The starting design is a nanobody modelled against 4a-hydroxytetrahydrobiopterin dehydratase from Rhodobacterales. Its CDR3 loop rests on a target helix, while CDR2 and the adjoining framework lie along a target strand.

Target sequence: MSVTAATPSDWKTVGKTASITRRFEFPDYARTSAFLDRVNALSEETGLFPDLGFAATYVNVTIPDDPERDQFALRINEAYAEGAE

Starting design: QVQLVESGGGSVQAGGSLRLSCAASGRIFERYNMAWFRQAPGKERENVAVIRRSRGPAYYAESVKGRFTISRDNAKNTVYLQMNSLKPEDTAVYYCAAKGDSNKFNPGEDAFQYWGQGTQVTVSS

Modelled complex:
Amino acid sequence: MSVTAATPSDWKTVGKTASITRRFEFPDYARTSAFLDRVNALSEETGLFPDLGFAATYVNVTIPDDPERDQFALRINEAYAEGAE
Amino acid sequence: QVQLVESGGGSVQAGGSLRLSCAASGRIFERYNMAWFRQAPGKERENVAVIRRSRGPAYYAESVKGRFTISRDNAKNTVYLQMNSLKPEDTAVYYCAAKGDSNKFNPGEDAFQYWGQGTQVTVSS
Repeated sequence: MSVTAATPSDWKTVGKTASITRRFEFPDYARTSAFLDRVNALSEETGLFPDLGFAATYVNVTIPDDPERDQFALRINEAYAEGAE
Repeated sequence: QVQLVESGGGSVQAGGSLRLSCAASGRIFERYNMAWFRQAPGKERENVAVIRRSRGPAYYAESVKGRFTISRDNAKNTVYLQMNSLKPEDTAVYYCAAKGDSNKFNPGEDAFQYWGQGTQVTVSS
């Protein structure tokens, strides 16, 4: 079975660039910061660095067109789900 | 053990530009993640930008993305904040901050161990 991750449905395509983006919401800045730490760890592991815009209770993540784009998006979704507790 | 001194603040009209500098002394500068924070009158101090000690891009508060650029020069032990398209809402005391040799990314001020004294930026309409 070929391993090609489908683009997760909660991510949106950005215009014509084939980048994908998702906004992640948090109840407070501590949880926002913890999420940023987990995204940073993923970037250090994979070498893929998304564009990030942060505020006290949200992070906008944009992943450029890359062969690993959809897999990276899935891992970010998992990092968000882990921090929901 | 790290001492930080900001410079380059001042008054500028809306739409203008300023470049802040933060000179670091003491321990090895390249082992620190560096950040700029700001505090407007009557508001809490907020992170504006973070630049990693390691490879990878800088990160920005959404309110300044596309207008501000953080950079570092490890040979000069200096971090910079280029501020373009300034707005009156950018008026604040700007602080340089450093956090130790952890790879954790945490934009909160509690994560930063060393702080400068601040430099005033005033943007008039």

All structures and outcomes here are computed predictions, not measurements. Numbering is sequential along each chain and follows no antibody scheme.

Binder Tyr60 and Glu62 form backbone hydrogen bonds with target Phe54, and binder Lys65 forms a salt bridge with target Asp51. In CDR2, Arg52 and Ser54 hydrogen-bond to target Asn40 and Glu44, respectively. In CDR3, Phe105, Asn106 and Pro107 cover the target helix at Ser33, Leu36, Asp37 and Asn40. Each trial modifies the template, the best design so far, and is compared with it.

Trial 1 introduces Pro57Arg/Gly108Leu. Pro57 rests against target Phe49, and Gly108 only grazes target Tyr29 and Ser33. Per the model, the pair probably enhances recognition of the target greatly, and it enters the template. Arg57 stays against Phe49, while Leu108 packs among target Tyr29, Thr32, Ser33, Leu36, Phe54 and Ala55 and makes a backbone hydrogen bond to Tyr29. Binder Asn106 also gains hydrogen bonds. Leucine likely buries surface that glycine leaves uncovered, although the two substitutions are not tested separately.

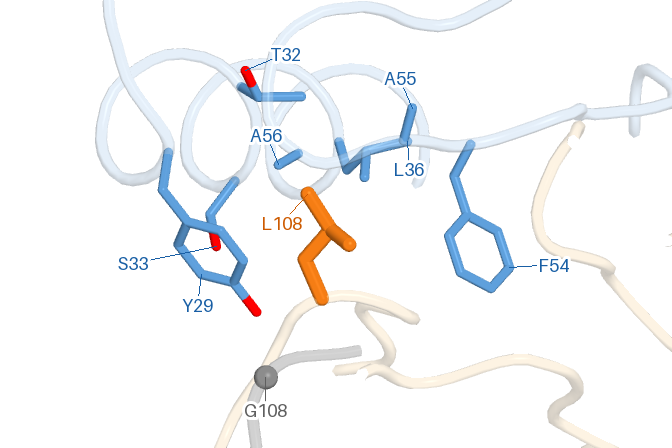
Gly108Leu near target Tyr29, Leu36 and Phe54, with the old binder laid onto the new pose, the old residue gray, the new one orange and the target's residues blue. Here and below, any dashes link polar atoms that lie close in one sampled model; the text follows the consensus of the predictions, so the two can differ.

Trial 2 tests Val50Gln/Asn106Leu. Val50 lightly contacts target Phe54, and Asn106 hydrogen-bonds to target Ser33 and Asp37. Predicted binding worsens sharply. Gln50 has no stable contact, Leu106 only brushes Ser33, and binder Arg52 loses its polar contacts. A leucine side chain cannot form hydrogen bonds, which may explain part of the loss.

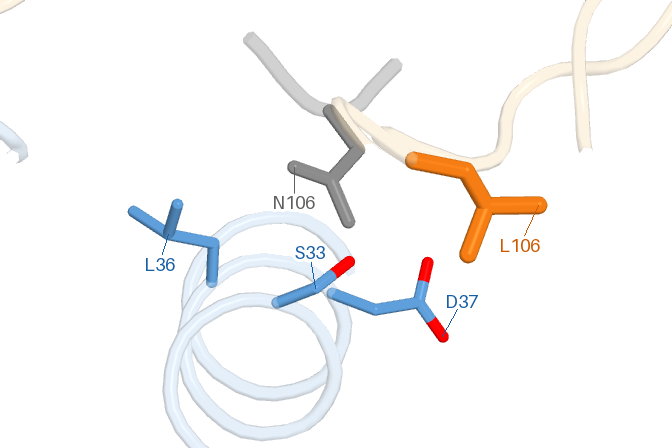
Asn106Leu beside target Ser33, Leu36 and Asp37.

Trial 3 makes Asn103Ala/Pro107Tyr. Asn103 just reaches target Asn40, while Pro107 lies against target Leu36 and Phe54. The variant's modelled affinity is much lower than the template's. Ala103 remains peripheral and Tyr107 adds contact with target Tyr29, but binder Asn106 loses hydrogen bonds. The large ring may displace its neighbor in the loop.

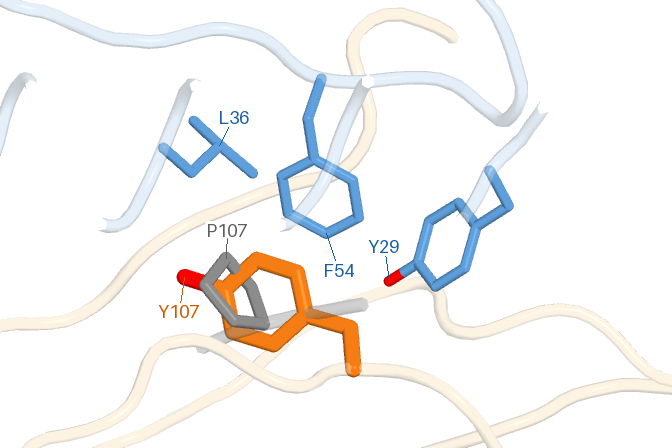
Pro107Tyr with target Tyr29, Leu36 and Phe54, the old binder overlaid on the new pose.

Trial 4 combines Arg57Leu/Asn106Met/Leu108Thr. The old residues contact the target at Phe49, at Ser33 and Asp37, and around Tyr29, respectively. According to the model, recognition is probably severely impaired. The variant cannot be placed reliably, so its contacts are unknown. Removing both the amide at 106 and nonpolar bulk at 108 is a plausible cause.

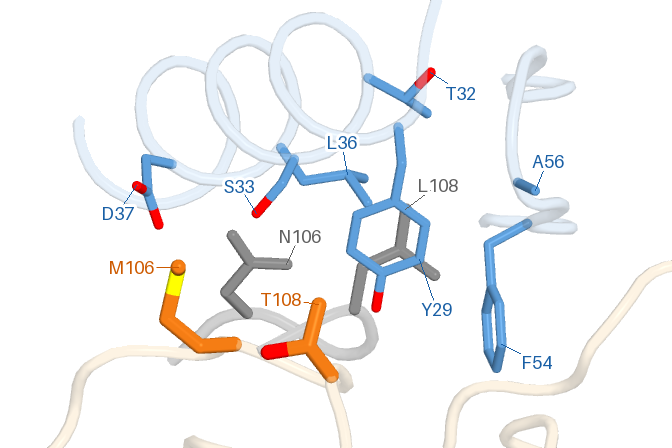
Leu108Thr and Asn106Met overlaid on the earlier pose, near target Tyr29, Ser33 and Asp37.

Trial 5 applies Pro107Met/Leu108Val to two residues that share target Leu36 and Phe54. Binding is predicted to worsen greatly, and no dependable pose emerges. Both replacements are nonpolar, which suggests that shape matters as well as hydrophobicity. Valine is shorter than leucine and branches closer to the backbone.

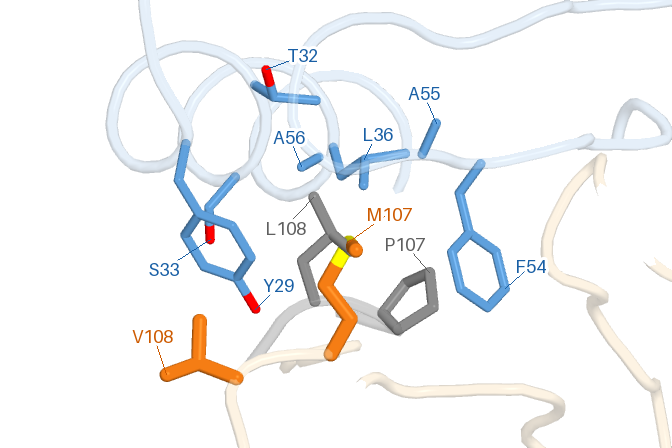
Leu108Val and Pro107Met overlaid on the earlier pose, near target Tyr29, Leu36 and Phe54.

Trial 6 tests Lys104Ser/Phe105Leu. In this template both residues only skim target Asn40, and Phe105 also skims target Leu36. Expected affinity falls far below the template's, and the binder's placement becomes uncertain. Such light contacts do not explain so large a loss.

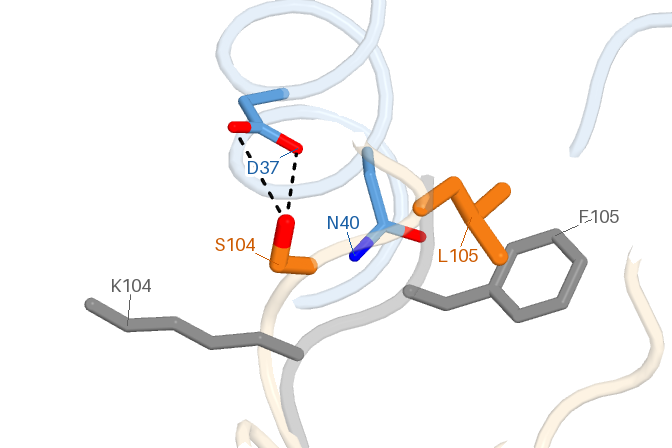
Phe105Leu and Lys104Ser with target Asp37 and Asn40.

Trial 7 introduces Arg57Lys/Tyr59His. Arg57 lies on target Phe49, and Tyr59 on target Leu52 and Phe54. The model indicates that the pair probably impairs recognition greatly, and it yields no trustworthy pose. Both substitutions look conservative, but the smaller side chains may cover this nonpolar surface less well.

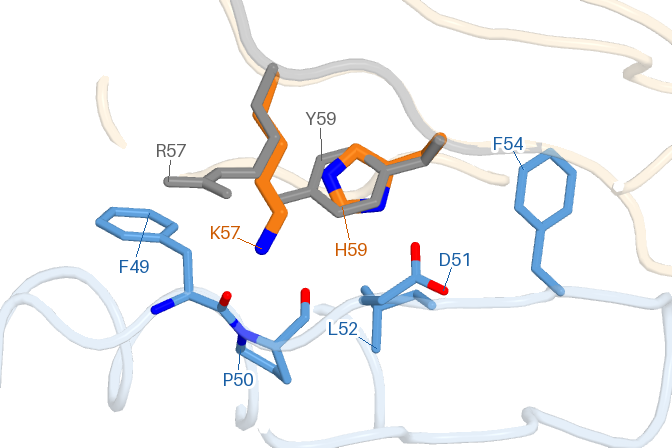
Tyr59His and Arg57Lys overlaid on the earlier pose, near target Phe49, Leu52 and Phe54.

Trial 8 makes Arg52Tyr/Leu108Met. Arg52 hydrogen-bonds to target Asn40 and pairs with target Glu44, while Leu108 covers the target between Tyr29 and Phe54. Computed binding worsens markedly. Tyr52 scarcely reaches Asn40, and Met108 retains only target Tyr29 and Ser33. Lost polar bonds, reduced packing or both could be responsible.

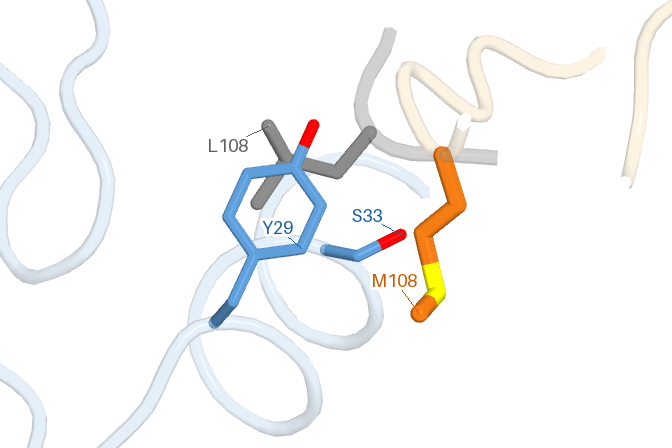
Leu108Met with target Tyr29 and Ser33, the old binder overlaid on the new pose.

Trial 9 combines Asn33Asp/Asn103Ser/Pro107Leu. Binder Asn33, in CDR1, has no stable target contact, Asn103 grazes target Asn40, and Pro107 meets target Leu36 and Phe54. Predicted affinity is higher than the template's, and all three substitutions are carried forward. Leu107 keeps the proline's partners, adds target Tyr29 and Ser33, and makes a backbone hydrogen bond to Ser33, although some contacts elsewhere are lost. Unlike proline, leucine has a backbone NH to donate. It is the likeliest contributor, since binder Asp33 and Ser103 make no lasting contact, but its effect is not isolated.

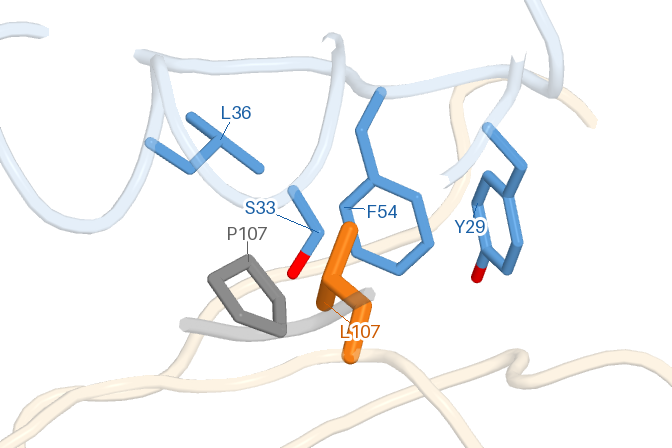
Pro107Leu with target Tyr29, Ser33, Leu36 and Phe54, the old binder overlaid on the new pose.

Trial 10 tests Ser54Lys/Lys104Arg. Binder Ser54 by now has no stable contact, and Lys104 lies against target Asp37. Per the model, the pair probably enhances recognition, and both join the template. Lys54 also makes no lasting contact, whereas Arg104 adds a salt bridge to Asp37. The broad guanidinium group of arginine pairs well with a carboxylate and plausibly accounts for the gain, though the added charge of Lys54 may contribute.

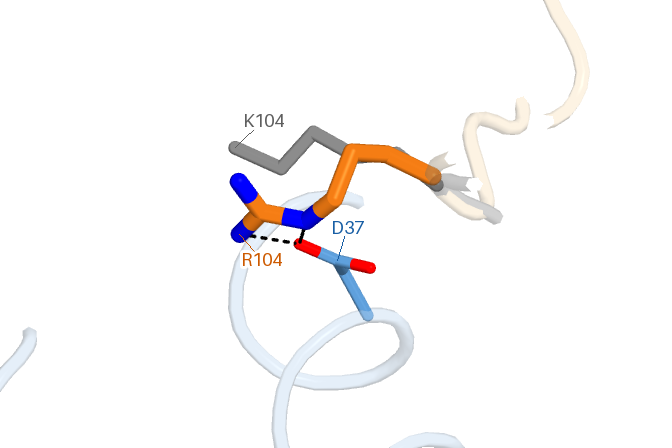
Lys104Arg beside target Asp37.

Trial 11 introduces Arg104Met/Asn106Tyr/Leu108Tyr. Arg104 pairs with target Asp37, Asn106 hydrogen-bonds to target Ser33, and Leu108 now sits on target Tyr29, Ala30 and Ser33. Modelled binding worsens greatly. Met104 and Tyr106 hardly reach the helix, and Tyr108 keeps only Tyr29. All three positions lose interactions, so the cost is probably shared.

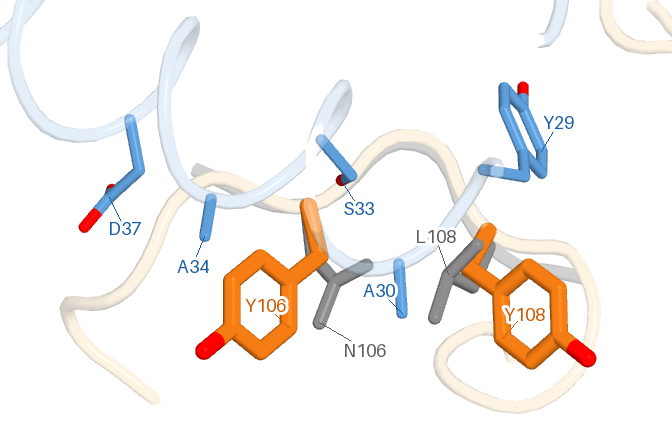
Leu108Tyr and Asn106Tyr with target Tyr29, Ala30, Ser33 and Asp37.

Trial 12 makes Tyr59Phe/Asn106Phe. Tyr59 now hydrogen-bonds to target Asn40 and touches target Leu52, while Asn106 bonds to target Ser33. The variant's computed affinity is far lower than the template's. Phe59 adds target Phe54, and Phe106 meets target Leu36 and Asp37, but both hydrogen bonds disappear, as do the salt bridges of binder Arg52 and Arg104. The added packing apparently cannot replace these polar interactions.

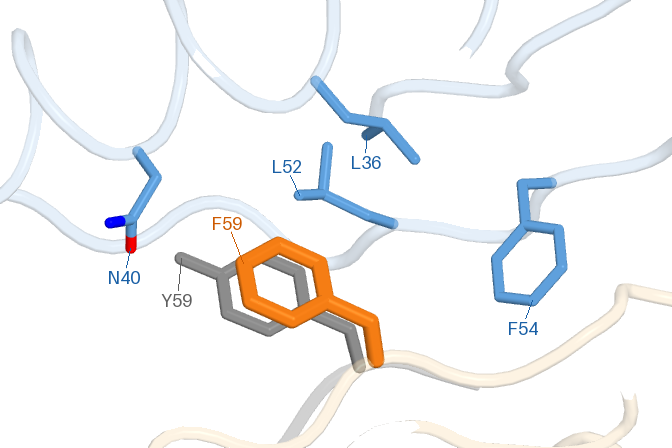
Tyr59Phe with target Leu36, Asn40, Leu52 and Phe54.

Trial 13 tests Tyr59Phe/Arg104Asn, changing the partners of target Asn40 and Asp37. By the model's estimate, recognition is probably impaired. Phe59 again trades its hydrogen bond for contact with target Phe54, and the short, neutral Asn104 only brushes Asp37. Binder Arg57 gains hydrogen bonds, but Arg52 loses its salt bridge. The drop is smaller than in trial 12, suggesting that alongside Phe59, Asn106Phe costs more than Arg104Asn.

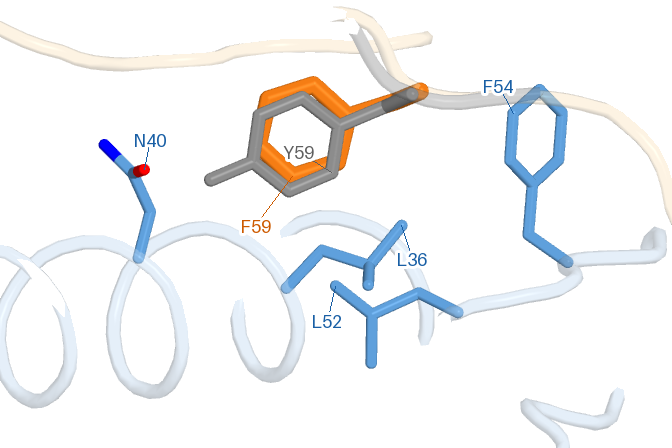
Tyr59Phe beside target Leu36, Asn40, Leu52 and Phe54.

Trial 14 applies Leu107Phe/Leu108Phe. Together the leucines cover target Tyr29, Ala30, Ser33, Leu36 and Phe54. Binding is expected to worsen sharply. Phe108 keeps its predecessor's partners, but Phe107 holds Tyr29 and Ser33 only through backbone hydrogen bonds, and binder Arg52 and Asn106 lose their polar contacts. The rigid rings may shift how the binder sits.

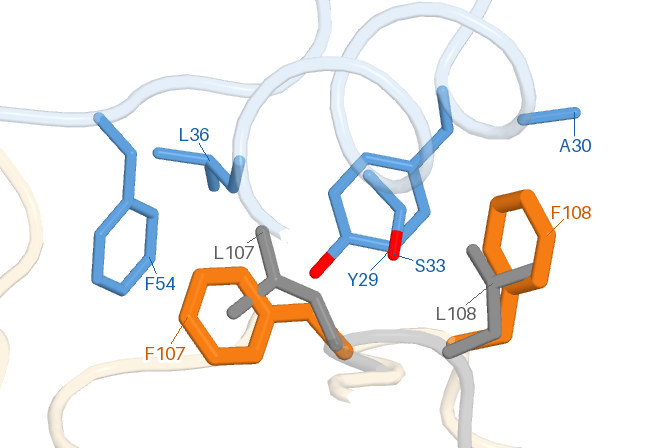
Leu107Phe and Leu108Phe with target Tyr29, Ser33, Leu36 and Phe54.

Trial 15 combines Phe105Leu/Asn106Asp/Leu108Tyr. Phe105 spans target Leu36, Asp37 and Asn40, Asn106 bonds to target Ser33, and Leu108 covers target Tyr29, Ala30 and Ser33. Predicted affinity is much lower than the template's. Leu105 gives up Asn40, Asp106 loses the hydrogen bond, and Tyr108 leaves Ser33. A carboxylate at 106 may also be repelled by the nearby Asp37.

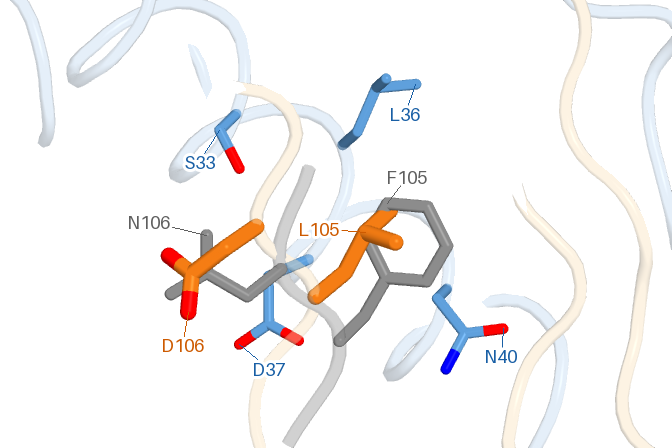
Phe105Leu and Asn106Asp with target Ser33, Leu36, Asp37 and Asn40.

Trial 16 introduces Phe105Trp/Asn106Ser, replacing residues that contact the target helix from Ser33 to Asn40. Per the model, the pair probably impairs recognition severely. Trp105 keeps the packing partners and Ser106 still bonds to Ser33. The backbone bond from position 105 to target Asp37 disappears, as does binder Tyr59's packing against Asn40, but these changes explain the size of the loss poorly.

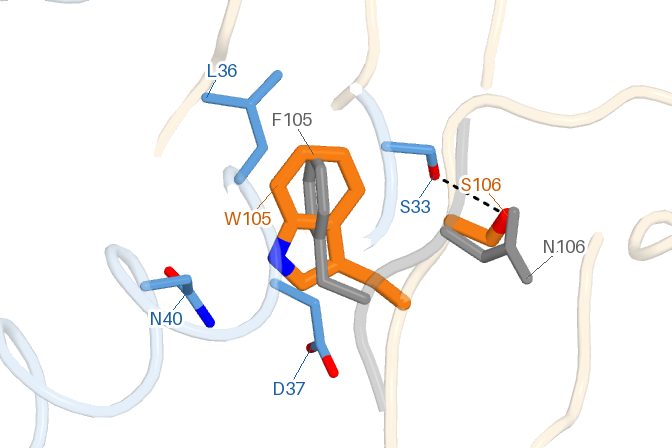
Phe105Trp and Asn106Ser with target Ser33, Leu36, Asp37 and Asn40.

Trial 17 makes Arg57His/Arg104Leu/Leu108Phe. The old residues engage the target at Phe49, at Asp37 and around Tyr29, respectively. Computed binding worsens greatly. Each replacement packs against the same partners, but Leu104 cannot form a salt bridge, and binder Asn106 loses its bond to target Ser33. Those polar losses offer a likely explanation.

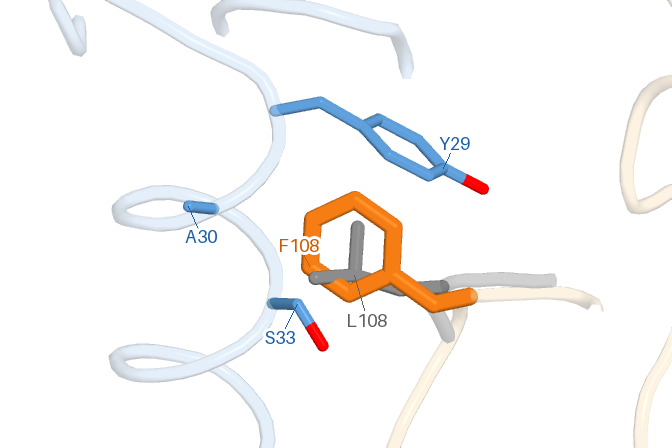
Leu108Phe beside target Tyr29, Ala30 and Ser33.

Trial 18 tests Arg52Leu/Arg57Ile/Tyr59Gly. Arg52 pairs with target Glu44, Arg57 rests on target Phe49, and Tyr59 contacts target Asn40 and Leu52. Modelled affinity is far below the template's. The binder's new Leu52 touches Asn40 and Ile57 keeps Phe49, but Gly59 makes almost no contact. Removing the tyrosine ring and hydroxyl probably leaves a gap, and the salt bridge is gone as well.

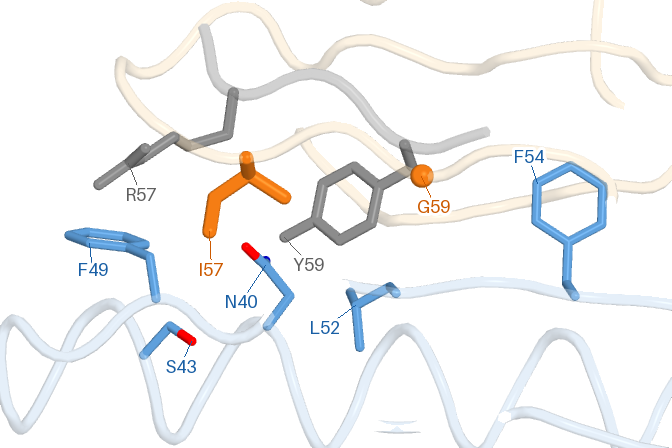
Tyr59Gly and Arg57Ile with target Asn40, Phe49, Leu52 and Phe54.

Trial 19 applies Arg52Gln/Phe105Leu. Arg52 pairs with target Glu44, and Phe105 lies across target Leu36, Asp37 and Asn40. Per the model, the pair probably leaves recognition intact, and the template is unchanged. Gln52 only grazes Asn40 and binder Asn106 loses its hydrogen bond, while Leu105 keeps Leu36 and Asp37, including the backbone bond to the latter. Neither the Glu44 salt bridge nor the bond from Asn106 therefore seems indispensable, and their loss alone is unlikely to explain the earlier declines.

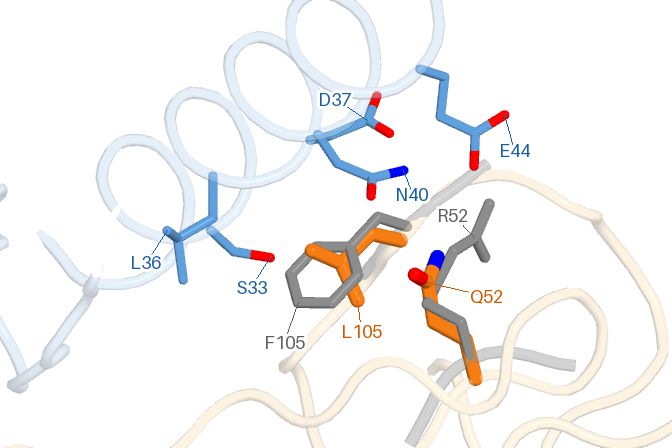
Phe105Leu and Arg52Gln with target Leu36, Asp37, Asn40 and Glu44.

The best design is the template from trial 10, which carries Asn33Asp/Ser54Lys/Pro57Arg/Asn103Ser/Lys104Arg/Pro107Leu/Gly108Leu. Its interface is modelled with confidence, and it is predicted to bind far better than the starting design.

Final design: QVQLVESGGGSVQAGGSLRLSCAASGRIFERYDMAWFRQAPGKERENVAVIRRKRGRAYYAESVKGRFTISRDNAKNTVYLQMNSLKPEDTAVYYCAAKGDSSRFNLLEDAFQYWGQGTQVTVSS

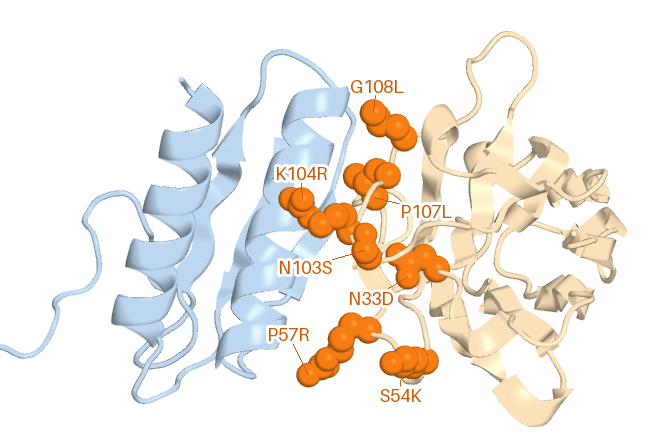
The final complex, with the target pale blue, the binder pale orange and the side chains that differ from the start as orange spheres.

The predictions favor a binder that engages both the target's helix and its neighboring strand. On the helix side, they favor leucines at binder positions 107 and 108 to cover target Tyr29, Ala30, Ser33 and Leu36 and reach Phe54, with arginine at 104 to pair with target Asp37. Position 105 suits phenylalanine, with leucine tolerated in one combination. Position 106 is best left as the small, neutral, polar asparagine, since every variant replacing it fares much worse.

On the strand side, the favored design places binder Arg57 on target Phe49, and Tyr59 offers a ring to target Leu52 and a hydrogen bond to target Asn40. The backbone bonds from binder Tyr60 and Glu62 to target Phe54 and the salt bridge from Lys65 to target Asp51 persist, although no trial tests them. The predictions disfavor aromatic rings at 106 through 108, shorter side chains at 108, uncharged residues at 104 and replacement of Tyr59. Because every trial changes several residues, these preferences describe patterns across variants and remain uncertain for any single substitution.